Client: My target is a CBS domain-containing protein. The site mixes greasy helical surface with polar and charged groups, so a binder has to cover the first without stranding the second away from water.

The target sequence is: MSSSLHTVTTDTLVEDAAQLILDNNISSVLVVDEDNQLDGILTTTDFVRIVAKSQPKAQTTVQKYMTTDVITANAQDSIIDVAEQMTEHGFHHMPVVDEDEGVIGIIATSDLTAYLSRADQPTVA

The starting minibinder, of 80 residues, is: SLSPDEQVELFKMLLAMIFSMIHVTRELERRGPSRELEELNERMRQIGLAIYREMRARGRPSPRTWREFMEAKRIVKALQ

Predicted starting complex, target first:
């Protein structure tokens, strides 16, 4: 699980979310509500849809383009089971959520080697 | 399927096109209709889509698409 969690809200402008991505050299951003509960994710595929728009406007918010049907992992899930699920469904990112705390992290396929090298850790969190 | 480094590079190139297109859209709103700016925006949209397709196919944009990408960025920067 990546140690730097980058979140925005549905009202965040696409331009501001894009700047966050560039400043942090990341490939996805989580969208959360005021209680840190997951509303969606913004990935490369979502930004392709923005490029497809002829005249994208500065006032466009992430709510318009974010992916909302997001499969998540629980903090207690096995890292191996999460990796299998990501491979089976072709997921490049999987948010990690907790019932009480909301979003606590994200697993990218690029991070799986680091997680697996810590084989004495039984869970994602 | 893209490697992690290729995914980040694709993301950066798409975002550069999006920022450029937003800038041109602001100019169209400020100055009113302009065939040149509308064509520039359409060209940048096509470059961004070509970047996406070519990155997925081979992990890098073609030399032609890369040159078009760099030229579009220079043109938009000059609109400052």
């Amino acid at each position: 699980m990546s140690s730097s969690l980058h979140t925005v809200t549905t009202d965040t402008l696409v331009e501001d979310a894009a700047q966050l991505i560039l400043d942090n050299n990341i490939s996805s951003v989580l969208v959360v509500d005021e209680d840190n509960q997951l509303d969606g994710i913004l990935t490369t595929t979502d930004f392709v849809r923005i490029v497809a728009k002829s005249q994208p406007k500065a006032q466009t918010t992430v709510q318009k383009y974010m992916t909302t049907d997001v499969i998540t992992a629980n903090a207690q899930d096995s890292i191996i089971d999460v990796a299998e699920q990501m491979t089976e469904h072709g997921f490049h990112h999987m948010p990690v959520v907790d019932e009480d705390e909301g979003v606590i992290g994200i697993i990218a396929t690029s991070d799986l080697t680091a997680y697996l090298s810590r084989a004495d850790q039984p869970t994602v969190a | 399927s893209l490697s992690p480094d290729e995914q980040v590079e694709l993301f950066k190139m798409l975002l550069a096109m999006i920022f450029s297109m937003i800038h041109v859209t602001r100019e169209l709103e400020r100055r009113g209709p302009s065939r040149e700016l509308e064509e520039l925006n359409e060209r940048m949209r096509q470059i961004g889509l070509a970047i996406y397709r070519e990155m997925r196919a081979r992990g890098r944009p073609s030399p032609r698409t890369w040159r078009e990408f760099m030229e579009a960025k220079r043109i938009v920067k000059a609109l400052q």

Consultant: Every structure and binding outcome here is a computational estimate, and none has been measured.

Client: What does the binder swap I22L do?

Consultant: The modelled interface deteriorates. I22, on the binder's first helix, rests against target loop residues P56 and A58, and with leucine no reliable pose emerges. Both are equally greasy, so shape probably matters.

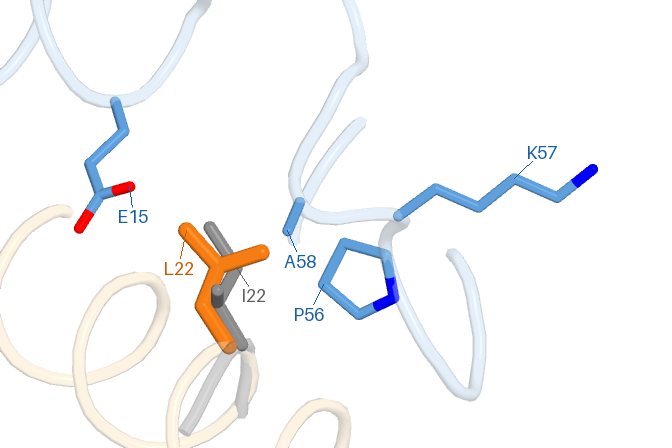
I22L near target E15, P56, K57 and A58, with the old side chain gray, the new one orange and target residues blue. Only one of the repeated predictions is pictured each time, with dashes for its possible hydrogen bonds; the text counts only contacts that most of the models share.

Client: And L15I/T25I?

Consultant: The modelled interface holds level, so the start stays. Binder I15 keeps leucine's contacts with target A18, I21, L22 and F47. Binder I25 trades a hydrogen bond to the backbone of target P56 for packing against that residue.

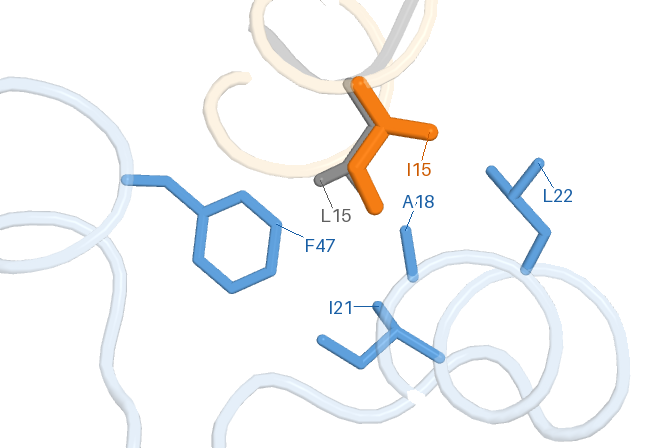
L15I with target A18, I21, L22 and F47.

Client: What about L28F/E38N, one swap on each of the first two helices?

Consultant: That pair makes the modelled interface deteriorate. Both original residues only graze target Q55, and the variant cannot be placed with confidence, so the contacts offer little explanation.

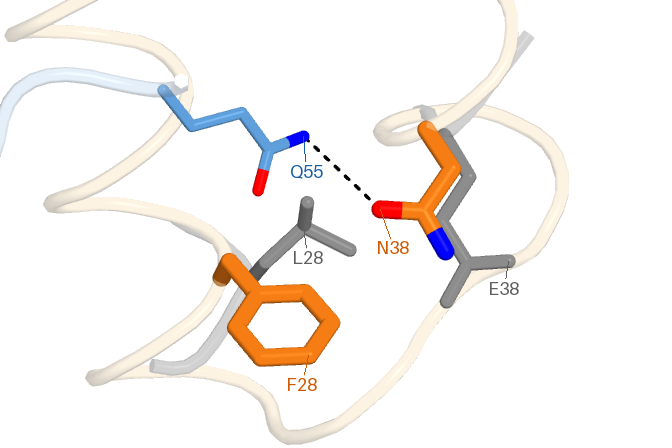
L28F/E38N with target Q55.

Client: How does F11L fare?

Consultant: The modelled interface improves greatly, making this the best design so far. Binder F11 touches target I21, I26, S27, T43, T44 and F47, while leucine keeps just S27 and F47. Binder L14 and M17 now reach target V51, although contacts with target N25 and A52 go. The smaller side chain may let the helix settle better.

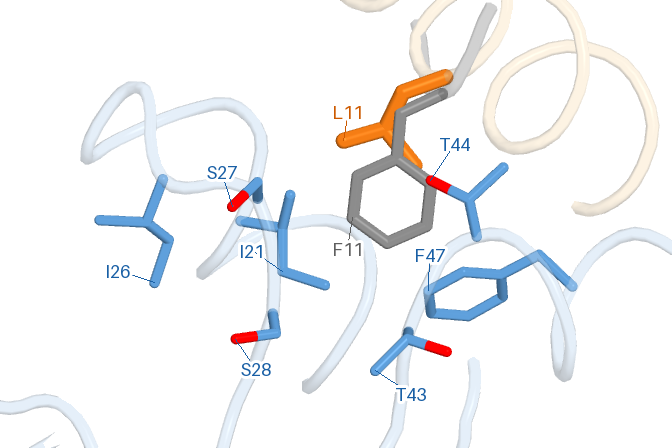
F11L among target I21, I26, S27, T43, T44 and F47.

Client: With F11L carried forward, what does L14I do?

Consultant: It leaves the modelled interface much the same and is not kept. Binder L14 lies against target F47, V48 and V51. Isoleucine loses V51, but apparently supplies enough hydrocarbon for this patch.

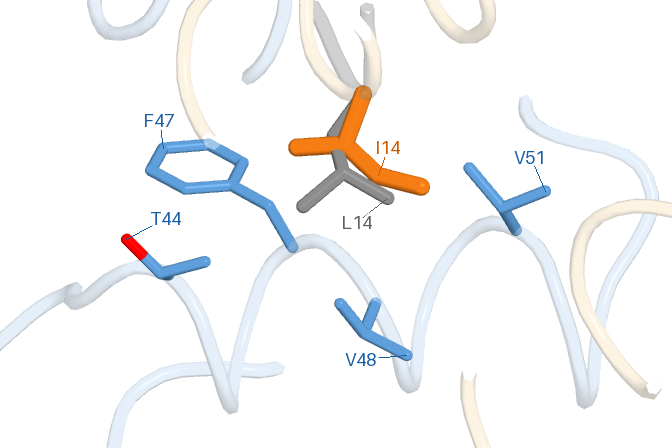
L14I with target T44, F47, V48 and V51.

Client: And L14K/L15I?

Consultant: The modelled interface deteriorates sharply, with no dependable pose. Both leucines face hydrophobic target residues, sharing F47. Since L15I is tolerated in an earlier pairing, the lysine's charge is the likelier cause, though this round does not isolate it.

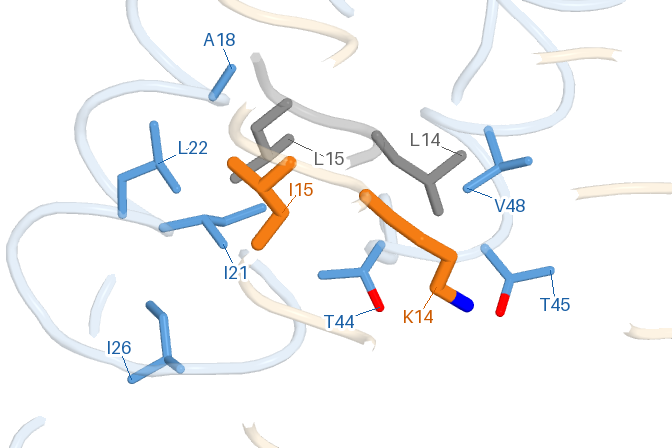
L14K/L15I near target A18, I21, L22, T44 and V48.

Client: What happens with L15N?

Consultant: There is a large deterioration in the modelled interface. Of leucine's target partners A18, I21, L22 and F47, asparagine retains only L22. A polar amide presumably covers this greasy surface poorly and is costly to take out of water.

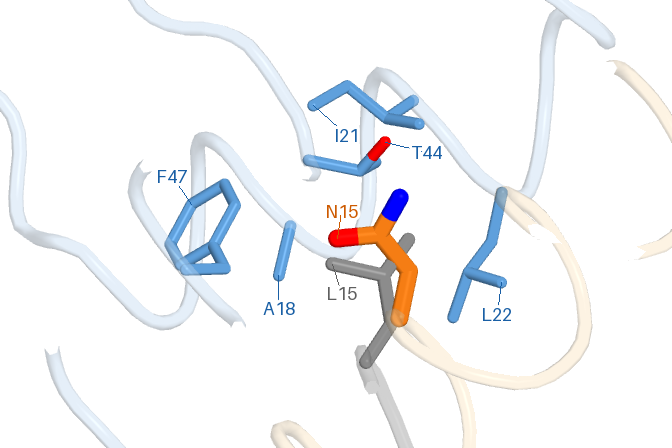
L15N with target A18, I21, L22 and F47.

Client: And L14R?

Consultant: The modelled interface deteriorates severely. Leucine's packing on target F47, V48 and V51 gives way to an uncertain pose, probably because a long, charged side chain fits badly on that nonpolar patch.

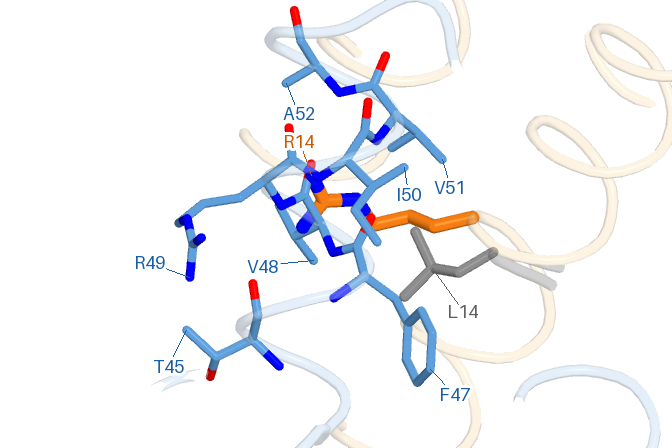
L14R overlaid on the earlier design's pose, near target F47, V48, R49 and V51.

Client: What about the opposite charge, L14D?

Consultant: Again the modelled interface deteriorates greatly, and no trustworthy pose remains. With either charge disfavored and isoleucine tolerated, binder position 14 appears to need a hydrophobic residue.

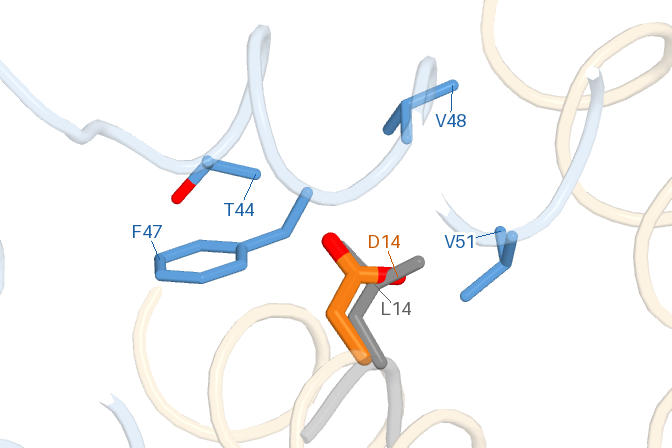
L14D overlaid on the earlier design's pose, near target T44, F47, V48 and V51.

Client: How does M17D/G48A come out?

Consultant: It brings a steep deterioration of the modelled interface, leaving the binder's placement unresolved. Binder M17 leans on target V51, and G48, on the binder's second helix, skims target V51 and A52. Buried charge or crowding could be responsible, and the swaps cannot be separated.

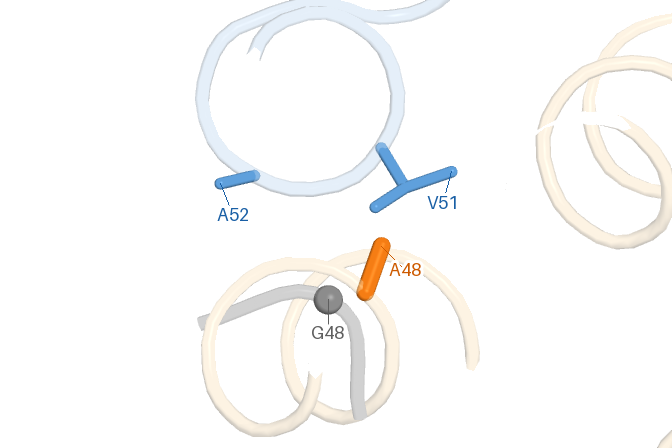
G48A superimposed on the earlier design's pose, beside target V51 and A52.

Client: And F19S/I22V?

Consultant: The modelled interface deteriorates. The binder's F19 ring spans target E15, A18, Q19 and L22, whereas serine scarcely reaches E15. Valine keeps target P56, K57 and A58 but loses E15. Either reduction in size could leave useful surface uncovered.

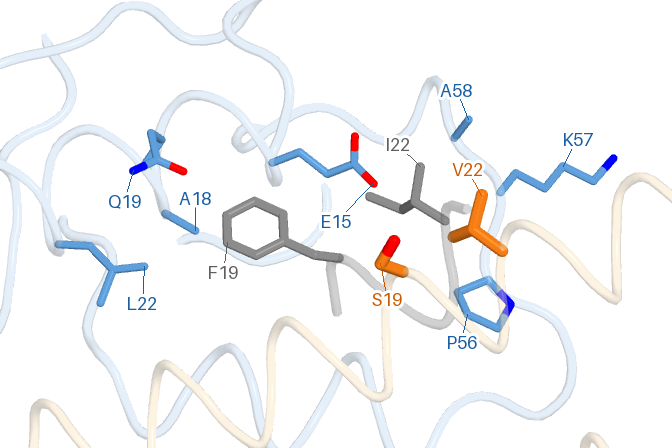
F19S/I22V with target E15, A18, Q19, L22 and P56 to A58.

Client: What if the pair is I22V/N41S?

Consultant: Here too the modelled interface deteriorates. Valine loses target E15 and K57, and serine on the second helix lacks asparagine's hydrogen bond to target Q55. Shorter reach at either position may contribute.

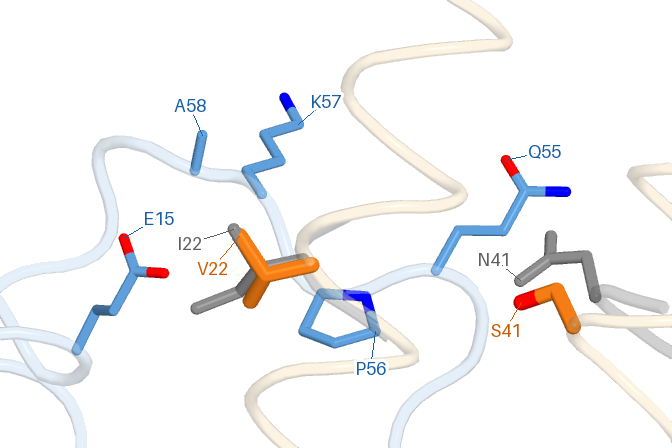
I22V/N41S with target E15 and Q55 to A58.

Client: What does E29G do?

Consultant: The modelled interface deteriorates heavily. Neither residue holds a steady target contact in this comparison, so direct contacts do not explain it. Glycine may loosen the first helix, which would fit binder L14 losing target F47, and binder M17 and M21 losing target V51.

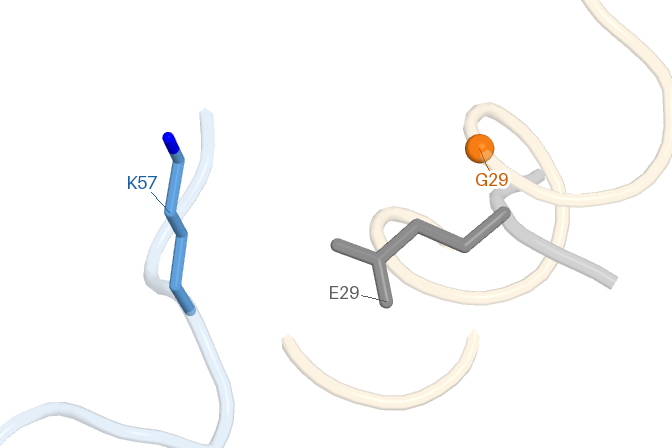
E29G with target K57.

Client: And I18N/G48I?

Consultant: A major deterioration of the modelled interface follows, without a credible pose. Binder I18 sits against target F47, I50 and V51, an unpromising place for an amide. Isoleucine at binder position 48 may also crowd target V51 and A52, so neither swap takes sole blame.

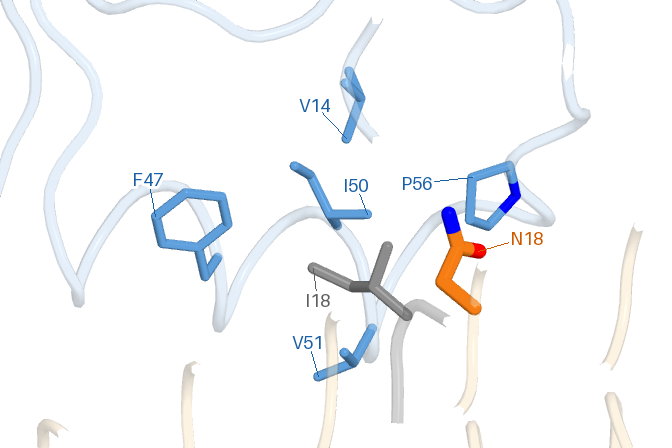
I18N superimposed on the earlier design's pose, near target F47, I50, V51 and P56.

Client: How about I18L/N41I?

Consultant: The modelled interface improves, and this becomes the best design so far. Binder L18 keeps target F47, I50 and V51 and adds P56, while binder I41 replaces the hydrogen bond to target Q55 with packing. Binder K12 also regains target L22 and N25. Leucine's branching may fit better, but the credit belongs to the pair.

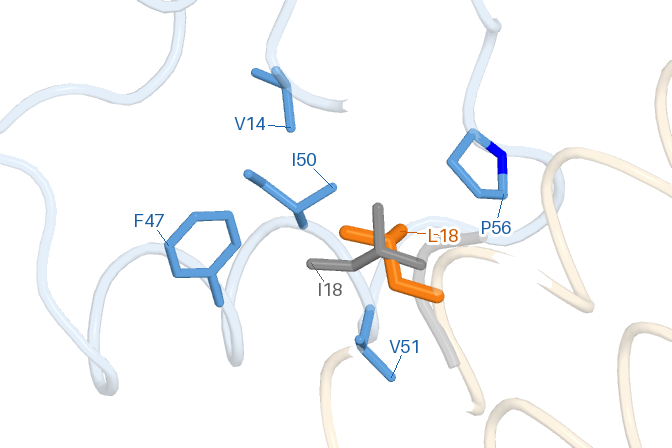
I18L with target V14, F47, I50, V51 and P56.

Client: On that background, what does L28F/E29D do?

Consultant: The modelled interface deteriorates sharply. Binder E29 forms a salt bridge with target K57 in this background, and the shorter aspartate does not. Phenylalanine also loses leucine's faint touch on target Q55. The missing bridge or aspartate's weaker helix preference could matter, though neither is isolated.

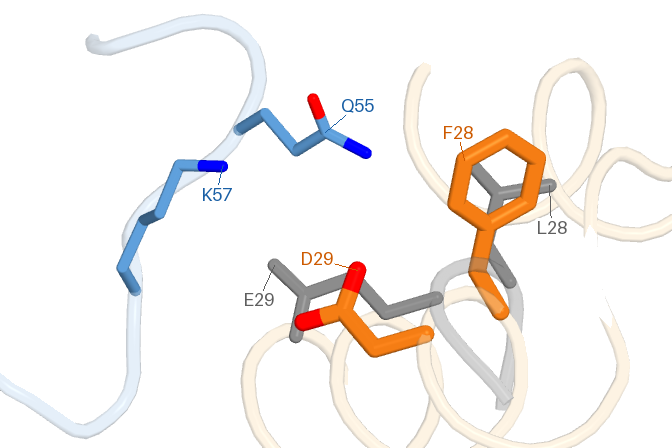
L28F/E29D with target Q55 and K57.

Client: And K12V/F19V?

Consultant: With those, the modelled interface deteriorates. Binder V12 still meets target L22 but cannot make lysine's hydrogen bond to target N25. Binder V19 merely brushes target A18, giving up the ring's broad coverage. Both losses are plausible causes.

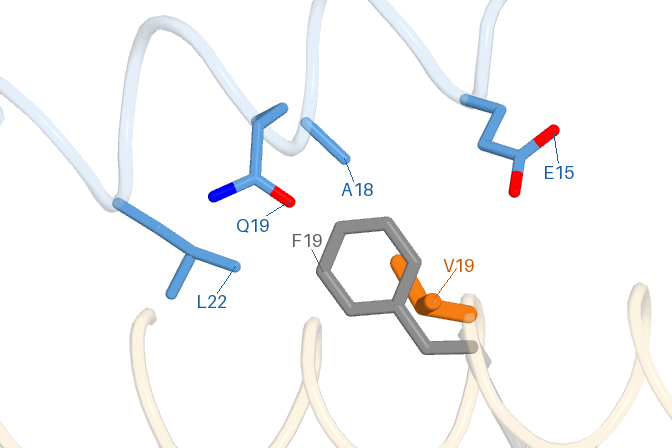
F19V with target E15, A18, Q19 and L22.

Client: What about V8R/I41N?

Consultant: The modelled interface improves, and both swaps are kept. Arginine packs against target N25, which valine hardly reaches, while the restored binder N41 only grazes target Q55. Binder T25 gains a hydrogen bond to the backbone of target P56. A long polar side chain may suit the rim at binder position 8, but the swaps are not tested apart.

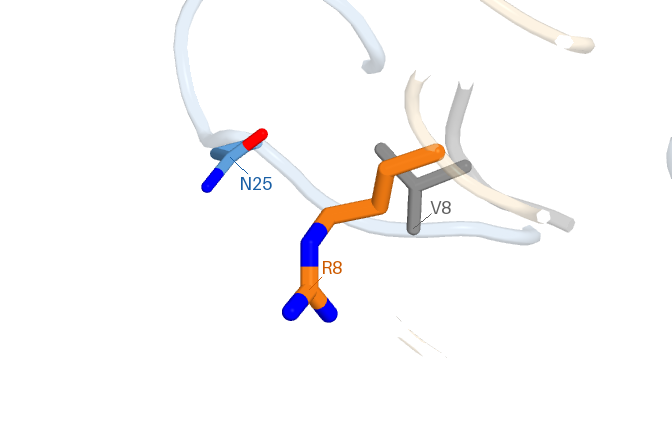
V8R with target N25.

Client: Which design comes out best overall?

Consultant: That one, V8R/F11L/I18L relative to the start. Its modelled interface is greatly improved and confidently predicted.

Its sequence is: SLSPDEQRELLKMLLAMLFSMIHVTRELERRGPSRELEELNERMRQIGLAIYREMRARGRPSPRTWREFMEAKRIVKALQ

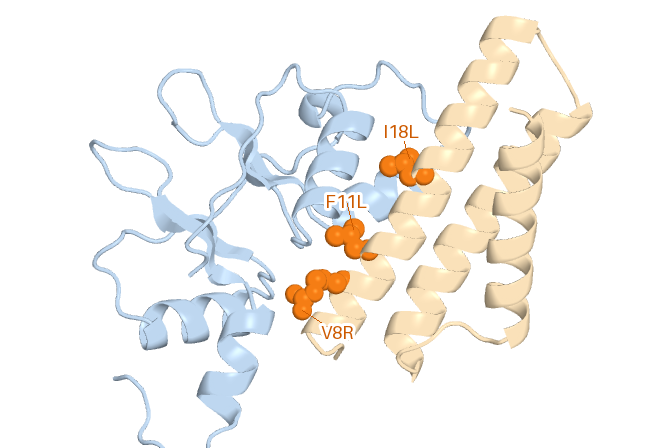
The whole final complex, with the target pale blue, the binder pale orange and the V8R/F11L/I18L side chains as orange spheres.

Client: So what does this target want from a binder?

Consultant: The predictions favor a helix with a well-fitted aliphatic face. Binder L14, L15 and L18 cover the target's hydrophobic patch around I21, L22, F47 and V51, and at binder position 11 leucine is much preferred to phenylalanine, despite the ring's wider contacts. Isoleucine suits binder position 22, beside the target's P56 loop. Paired swaps also suggest keeping a broad side chain like the binder's F19.

At the rim, the favored design sets binder R8 against target N25, and binder R26 and E29 form salt bridges with target E15 and K57 respectively. On the binder, the predictions argue against charge at 14, a polar amide at 15 and glycine at 29. Less certainly, since those swaps come in pairs, they also disfavor polar residues at 17 and 18, aspartate at 29 and added bulk at 48.